# Nanobody mutations against a DUF4286 domain-containing protein

Target, from a Flammeovirgaceae bacterium: MFVYNITFNVEPPIESEWLKWMKNEHILDILGTQHFTEYRILRLINEHPDASGTTYAVQFTATNIVHVQQYLSNQGTILQNELRAKFGEKVLSFTTLLEEI

Starting nanobody: QVQLQESGGGLVQAGGSLRLSCAASGYTLSNGLVGWYRQAPGKEREFVAAINSLGFKTYADSVKGRFTISRDNAKNTVYLQMNSLKPEDTAVYYCAARVFTPGPTRYWGQGTQVTVSS

In silico complex, binder last:
């Protein structure tokens, strides 16, 4: 099993709006690409005291790495652009690809 | 050309059950993410449940364990089985389909009213 993990840092003033949009729109769009069989959303609970935002991990499970590669080379760019258009630099993110061993 | 038609709404007493149906024309529902949203008076439309083409199902926290989404591909229909209904479930329920052609497009049904009385 493979995990497409996106780590988000979200500015506090838009955190509620971002979470609502993630759960009602963006995660569903990602699941709608037909590459992933599960998702999880996790909040980092041991932030550094001087952290500027809230950190979340949003994780999508794929049965094969080719599914992740196809997502990233097709619909992934469109969906990443929608996130950036909506929230700009108030939401920062980076991705990691993980394998369940 | 994509049309979604909900049915099965109505009035039910608290603790009761309803099954909503969403039939599609002009689109094969098994090719996309299909789901249900609801909107209560004075509130924003909120996510309820969805099923993708791989059979993965997801639910809003408020309905987990009470609602079940399913699909009948032969009838091109998605169902929402709603059990243990509460007055807080009173809303207009909308079927929605998400497809990529080539960007994401969302199609909505007209809605069906569900009213849960005490």
């Amino acid at each position: 099993m493979f995990v497409y993990n996106i780590t988000f840092n979200v500015e506090p003033p838009i955190e509620s709006e971002w979470l609502k949009w993630m759960k009602n729109e963006h995660i569903l769009d990602i699941l709608g690409t037909q590459h992933f069989t599960e998702y999880r959303i996790l909040r980092l609970i041991n932030e550094h005291p001087d952290a500027s935002g809230t950190t979340y991990a949003v994780q999508f499970t794929a049965t094969n790495i080719v599914h992740v590669q196809q997502y990233l080379s097709n619909q992934g760019t469109i969906l990443q652009n929608e996130l950036r258009a909506k929230f700009g630099e108030k939401v920062l993110s980076f991705t990691t690809l993980l394998e369940e061993i | 050309q994509v049309q979604l038609q909900e049915s099965g709404g109505g009035l039910v007493q608290a603790g009761g059950s309803l099954r909503l149906s969403c039939a599609a024309s002009g689109y094969t529902l098994s090719n996309g993410l299909v789901g249900w949203y609801r909107q209560a008076p004075g509130k924003e439309r909120e996510f309820v449940a969805a099923i993708n083409s791989l059979g993965f199902k997801t639910y809003a926290d408020s309905v987990k364990g009470r609602f079940t989404i399913s699909r009948d591909n032969a009838k091109n229909t998605v169902y929402l089985q709603m059990n243990s209904l509460k007055p807080e479930d009173t809303a207009v329920y909308y079927c929605a389909a998400r497809v990529f052609t080539p960007g994401p497009t969302r199609y909505w049904g007209q809605g069906t009213q569900v009213t849960v009385s005490s």

The site centred on the target's helical stretch from Lys20 to Thr33, the loop containing Gln34 and the strand from Thr37 to Tyr39, with a second helix contributing Gln75, Ile78, Leu79 and Glu82. The nanobody met it with all three CDRs and part of its framework. Numbering is sequential along each chain, without an antibody scheme. All structures and binding outcomes here were computed, not measured.

Each mutant was compared with the working design, the best sequence up to that point.

## p.Arg106Asn

As a variant of the starting nanobody, p.Arg106Asn was predicted to be a weaker binder. In CDR3, Arg106 had formed a salt bridge with target Glu25, which a short, neutral asparagine cannot make. The mutant could not be placed reliably, so lost charge pairing was only a likely explanation.

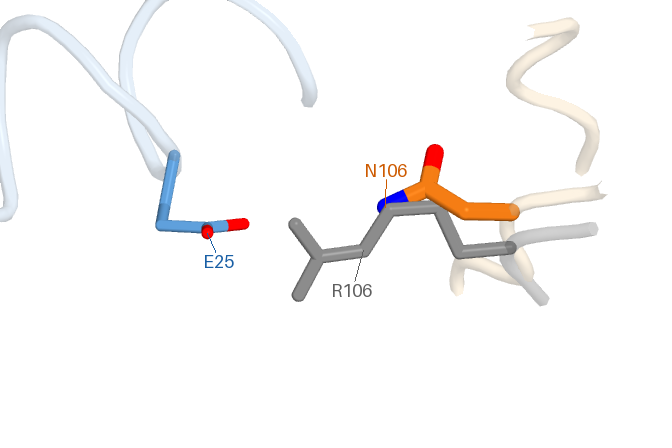
Close-up of p.Arg106Asn near target Glu25, with the old side chain in gray, the new one in orange and the target in blue. The close-ups each come from a single predicted structure, whose polar contacts are dashed; some don't hold up in repeat predictions, and the text doesn't count them.

## p.Arg106Lys

The p.Arg106Lys mutation rendered the nanobody more potent in predicted binding. Lysine kept the salt bridge with target Glu25, supporting a role for positive charge here, although the contacts did not explain its advantage over arginine. Lys106 entered the working design.

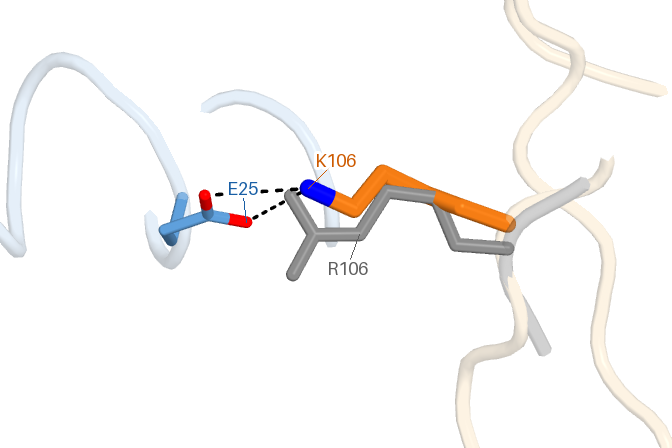
Close-up of p.Arg106Lys with target Glu25.

## p.Thr58Phe

Our model suggested that p.Thr58Phe greatly enhanced recognition of the target. In CDR2, Thr58 had only grazed target Leu28 and Tyr39, whereas phenylalanine lay against Leu31, Thr37, Glu38 and Tyr39. The ring probably buried nonpolar surface between helix and strand that threonine could not cover.

Elsewhere, binder Leu33 gained contact with target Gly32, and framework Tyr37 with target Leu28, while the backbone of binder Phe47 formed a hydrogen bond to target Asn24. Binder Asn52 lost its hydrogen bond to the target's Leu31 backbone, and binder Leu54 lost contact with target Gln34 and His35. Phe58 was carried forward.

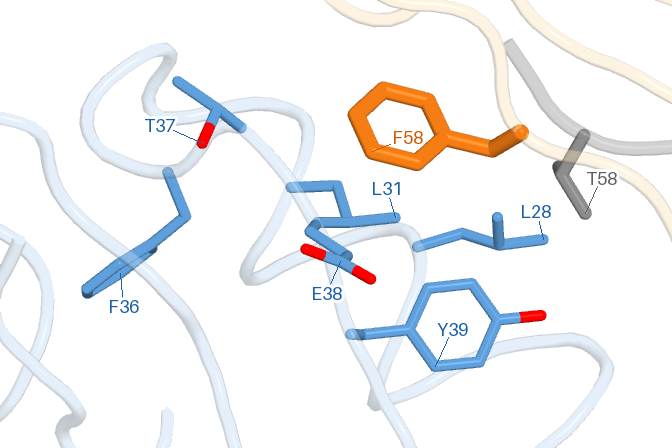
Close-up of p.Thr58Phe with target Leu28, Leu31 and Phe36 through Tyr39.

## p.Tyr59Leu

Our model estimated that p.Tyr59Leu left binding essentially unchanged. Both side chains at this CDR2 position merely brushed target Tyr39, so there was probably little to gain or lose. Tyr59 stayed.

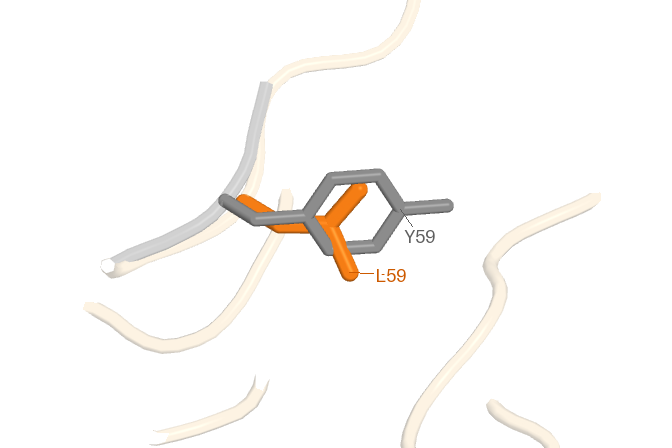
Close-up of p.Tyr59Leu, with no target residue near enough to draw.

## p.Arg98Leu

For p.Arg98Leu, the prediction was a neutral change. Arg98 in CDR3 had formed salt bridges with target Glu25 and Asp29, hydrogen-bonded to the Glu25 backbone and rested against Leu28. Leucine simply packed against Asp29.

Binder Tyr37 traded its contact with target Leu28 for a hydrogen bond to the Asn24 backbone, while binder Phe58 and Phe100 lost contact with target Glu38 and Leu79, respectively. Arginine's salt bridges may have repaid little beyond the cost of shedding water, but the contacts left this tolerance unexplained. Arg98 was retained.

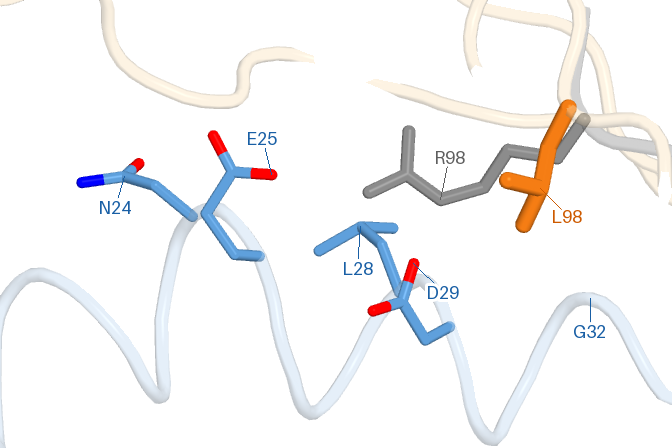
Close-up of p.Arg98Leu with target Asn24, Glu25, Leu28, Asp29 and Gly32.

## p.Pro104Ser

As a variant of the working design, p.Pro104Ser was predicted to be a much weaker binder. Pro104 in CDR3 had nestled against target Asp29, Leu79 and Glu82, spanning both helices, but serine made no lasting contact. Proline probably supplied both a compact nonpolar surface and a backbone restraint that shaped the loop, and it was kept.

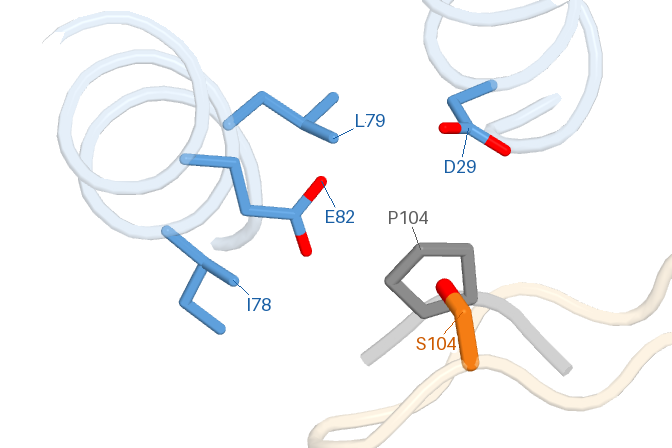
Close-up of p.Pro104Ser with target Asp29, Ile78, Leu79 and Glu82.

## p.Phe100Tyr

The p.Phe100Tyr mutation made the nanobody a more potent binder in the model. Phe100 in CDR3 had touched target Gly32, Thr33, Gln75 and Leu79. Tyrosine kept the first two contacts and added a hydrogen bond to the target's Asp29 backbone, suggesting that its hydroxyl found a partner worth more than the lost packing. Binder Tyr37 also gained a hydrogen bond to the target's Asn24 backbone, while binder Phe58 lost contact with target Glu38. Tyr100 joined the working design.

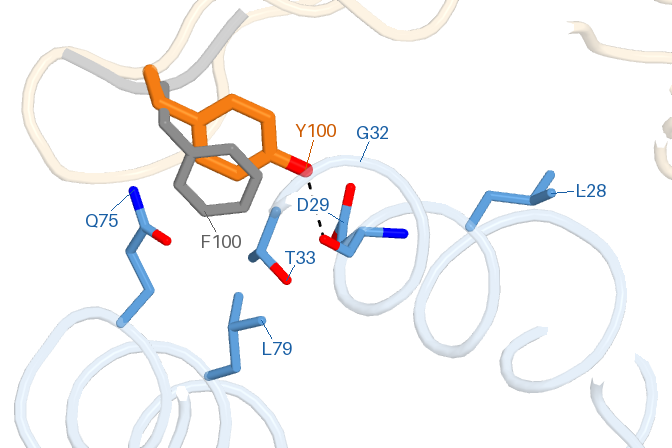
Close-up of p.Phe100Tyr with target Leu28, Asp29, Gly32, Thr33, Gln75 and Leu79.

## p.Leu33Val

Our model suggested that p.Leu33Val severely hindered recognition. From CDR1, Leu33 had reached target Leu28, Leu31 and Gly32, while valine reached only Gly32. Although still hydrophobic, it was apparently too short to cover the two leucines. The mutation was dropped.

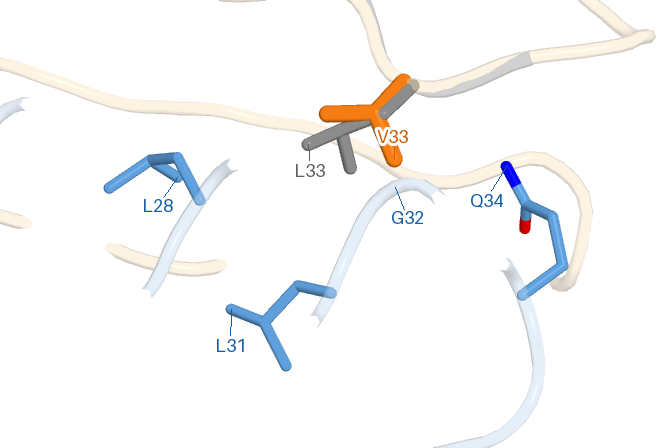
Close-up of p.Leu33Val with target Leu28, Leu31, Gly32 and Gln34.

## p.Gly103Leu

Our model estimated that p.Gly103Leu diminished binding. Gly103 in CDR3 had scarcely met target Ile78, and leucine packed against it, so the contacts did not account for the decline. Between two prolines, glycine may have allowed a backbone conformation less accessible to leucine. Gly103 remained.

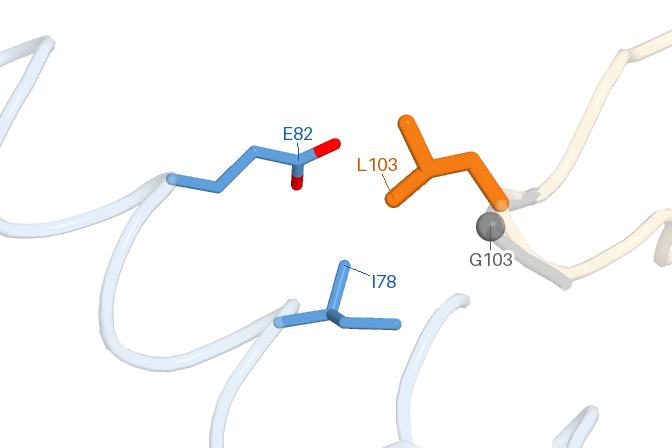
Close-up of p.Gly103Leu with target Ile78 and Glu82.

## p.Asn31Ala

The computed result for p.Asn31Ala was neutral. Asn31 in CDR1 had only skimmed target Gln34, and alanine made no persistent contact, suggesting that the amide contributed little. The working design kept Asn31.

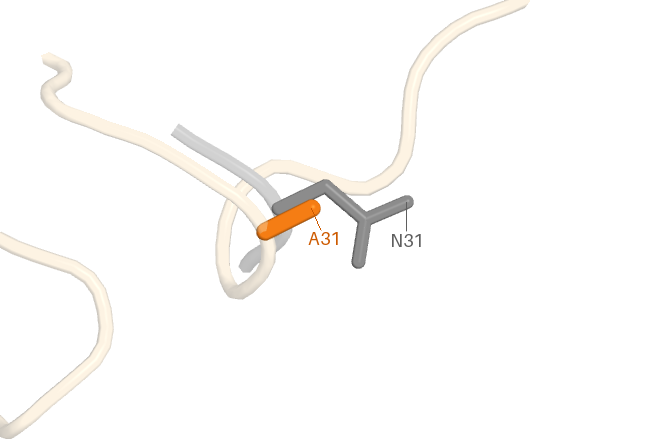
Close-up of p.Asn31Ala, with no target residue within drawing range.

## p.Phe58Asn

The p.Phe58Asn mutant was predicted to be a far weaker binder than the working design. The CDR2 ring had covered target Leu31, Thr37 and Tyr39, whereas asparagine made only glancing contact with Tyr39. Binder Tyr37 also lost its hydrogen bond to the target's Asn24 backbone. Like threonine, asparagine seemed too small and polar for this patch, and Phe58 stayed.

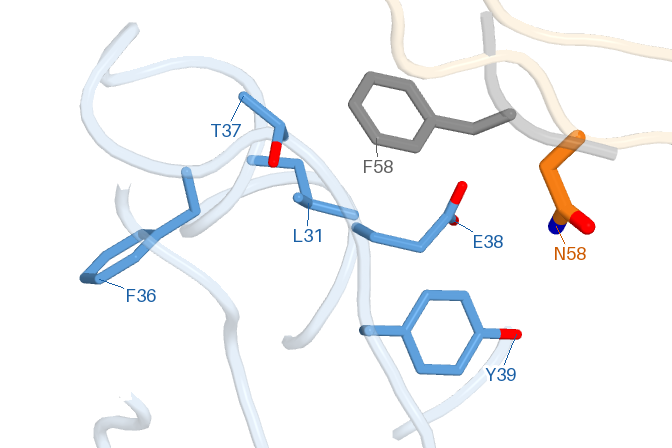
Close-up of p.Phe58Asn with target Leu31 and Phe36 through Tyr39.

## p.Asn31Ser

The p.Asn31Ser mutation left predicted potency about where it was. Serine, like alanine, gave up the marginal contact with target Gln34, so a small polar group appeared to offer no advantage at this CDR1 position. It was not adopted.

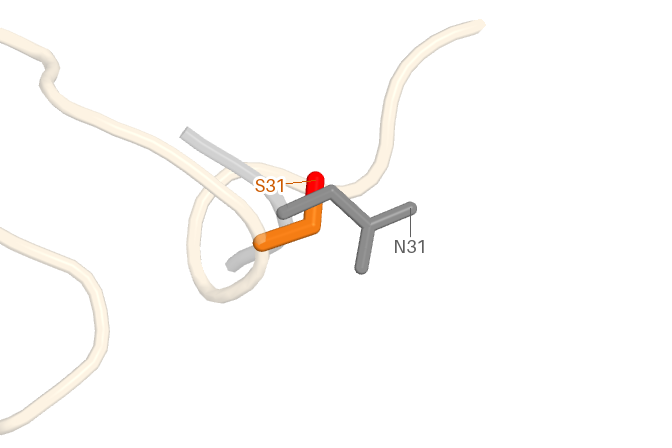
Close-up of p.Asn31Ser, with no target residue close enough to show.

## p.Leu33Phe

Our model suggested that p.Leu33Phe enhanced recognition. Phenylalanine touched the same target residues as leucine, namely Leu28, Leu31 and Gly32, and its broader face probably covered them more fully. Beside it in CDR1, the backbone of binder Gly32 gained a hydrogen bond to target Gln34. Phe33 was carried forward.

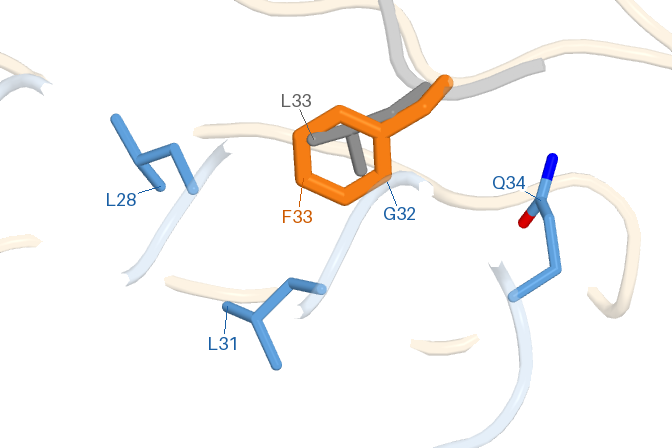
Close-up of p.Leu33Phe with target Leu28, Leu31, Gly32 and Gln34.

## p.Gly32Tyr

Our model estimated that p.Gly32Tyr did not appreciably change binding. The backbone hydrogen bond from this CDR1 position to target Gln34 gave way to a faint contact, while binder Tyr100 gained packing against target Gln75. These changes may have cancelled, or neither mattered much. The binder kept Gly32.

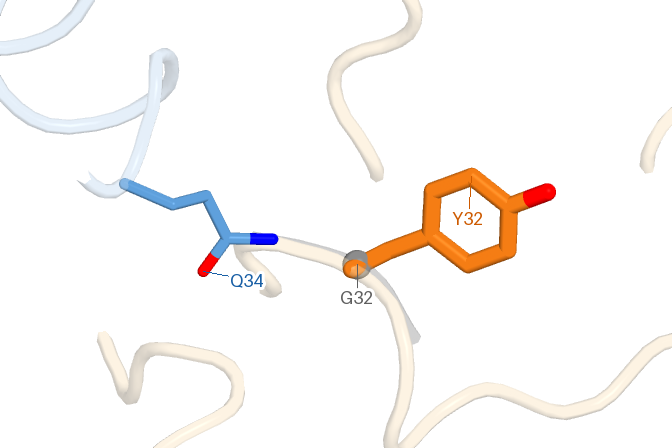
Close-up of p.Gly32Tyr with target Gln34.

## p.Phe58Asn in the Phe33 background

Here the prediction for p.Phe58Asn was a major setback. Phe58 had still been resting on target Leu31, Thr37 and Tyr39, and the mutant yielded no trustworthy binding arrangement. The larger residue at binder position 33 apparently could not compensate for the missing CDR2 ring, which was retained.

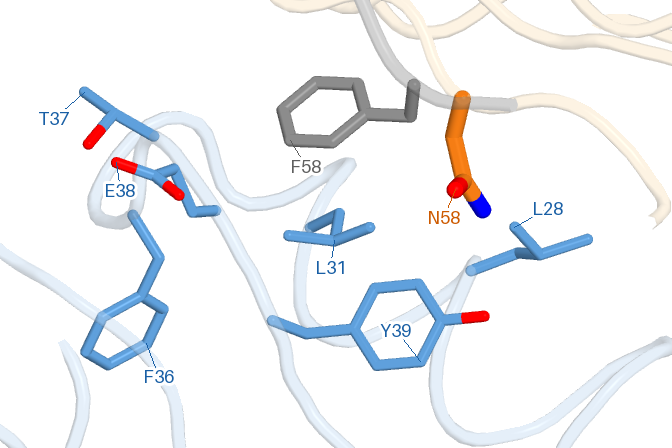
Close-up of p.Phe58Asn with target Leu28, Leu31 and Phe36 through Tyr39.

## p.Phe33Trp

As a variant of the working design, p.Phe33Trp was predicted to be a much weaker binder. Phe33 had fitted against target Leu28, Leu31 and Gly32, but the mutant's position on the target was too uncertain to assign contacts. Tryptophan's double ring may have exceeded the space that valine had underfilled. Phe33 stayed.

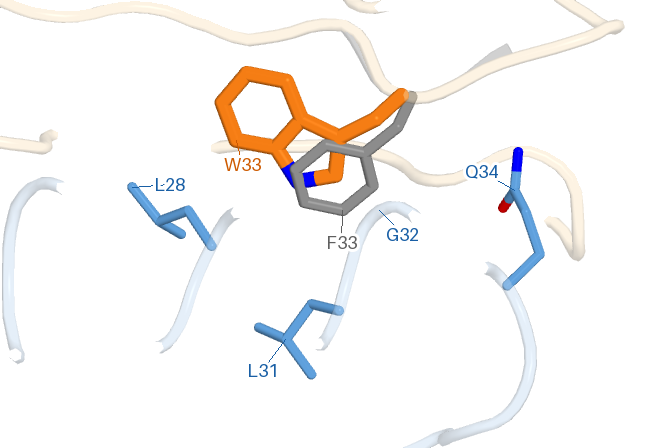
Close-up of p.Phe33Trp, laid onto the earlier design's pose, with target Leu28, Leu31, Gly32 and Gln34.

## The final design

The best design carried p.Leu33Phe + p.Thr58Phe + p.Phe100Tyr + p.Arg106Lys. Its interface was modelled with confidence, and it was predicted to bind far better than the starting nanobody.

Final sequence: QVQLQESGGGLVQAGGSLRLSCAASGYTLSNGFVGWYRQAPGKEREFVAAINSLGFKFYADSVKGRFTISRDNAKNTVYLQMNSLKPEDTAVYYCAARVYTPGPTKYWGQGTQVTVSS

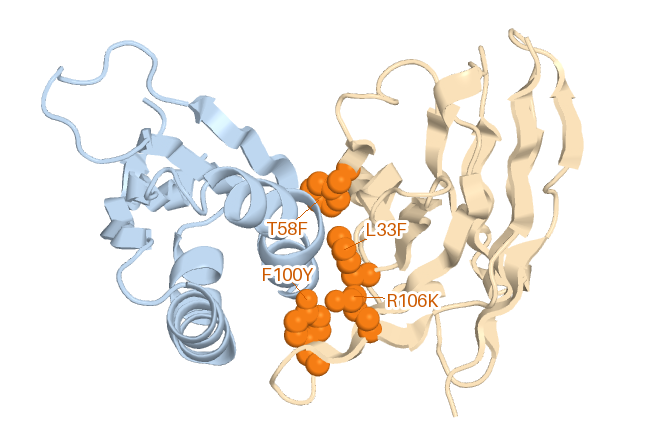
The whole final complex, with the target in pale blue, the binder in pale orange and the side chains that differ from the start as orange spheres.

## What this target wants from a binder

The predictions favored well-fitted hydrophobic cover for target Leu28, Leu31 and the adjacent strand. Phenylalanine served best at binder position 58, over target Leu31, Thr37 and Tyr39, and at position 33, over target Leu28, Leu31 and Gly32. In CDR3, they favored Tyr100 bonded to the target's Asp29 backbone, Gly103 beside the packed Pro104, and a positive charge at 106, preferably lysine, facing target Glu25.

They argued against small polar residues at binder positions 58 and 104, valine or tryptophan at 33, leucine at 103 and asparagine at 106. Binder positions 31, 32, 59 and 98 tolerated the substitutions tried, with no predicted gain.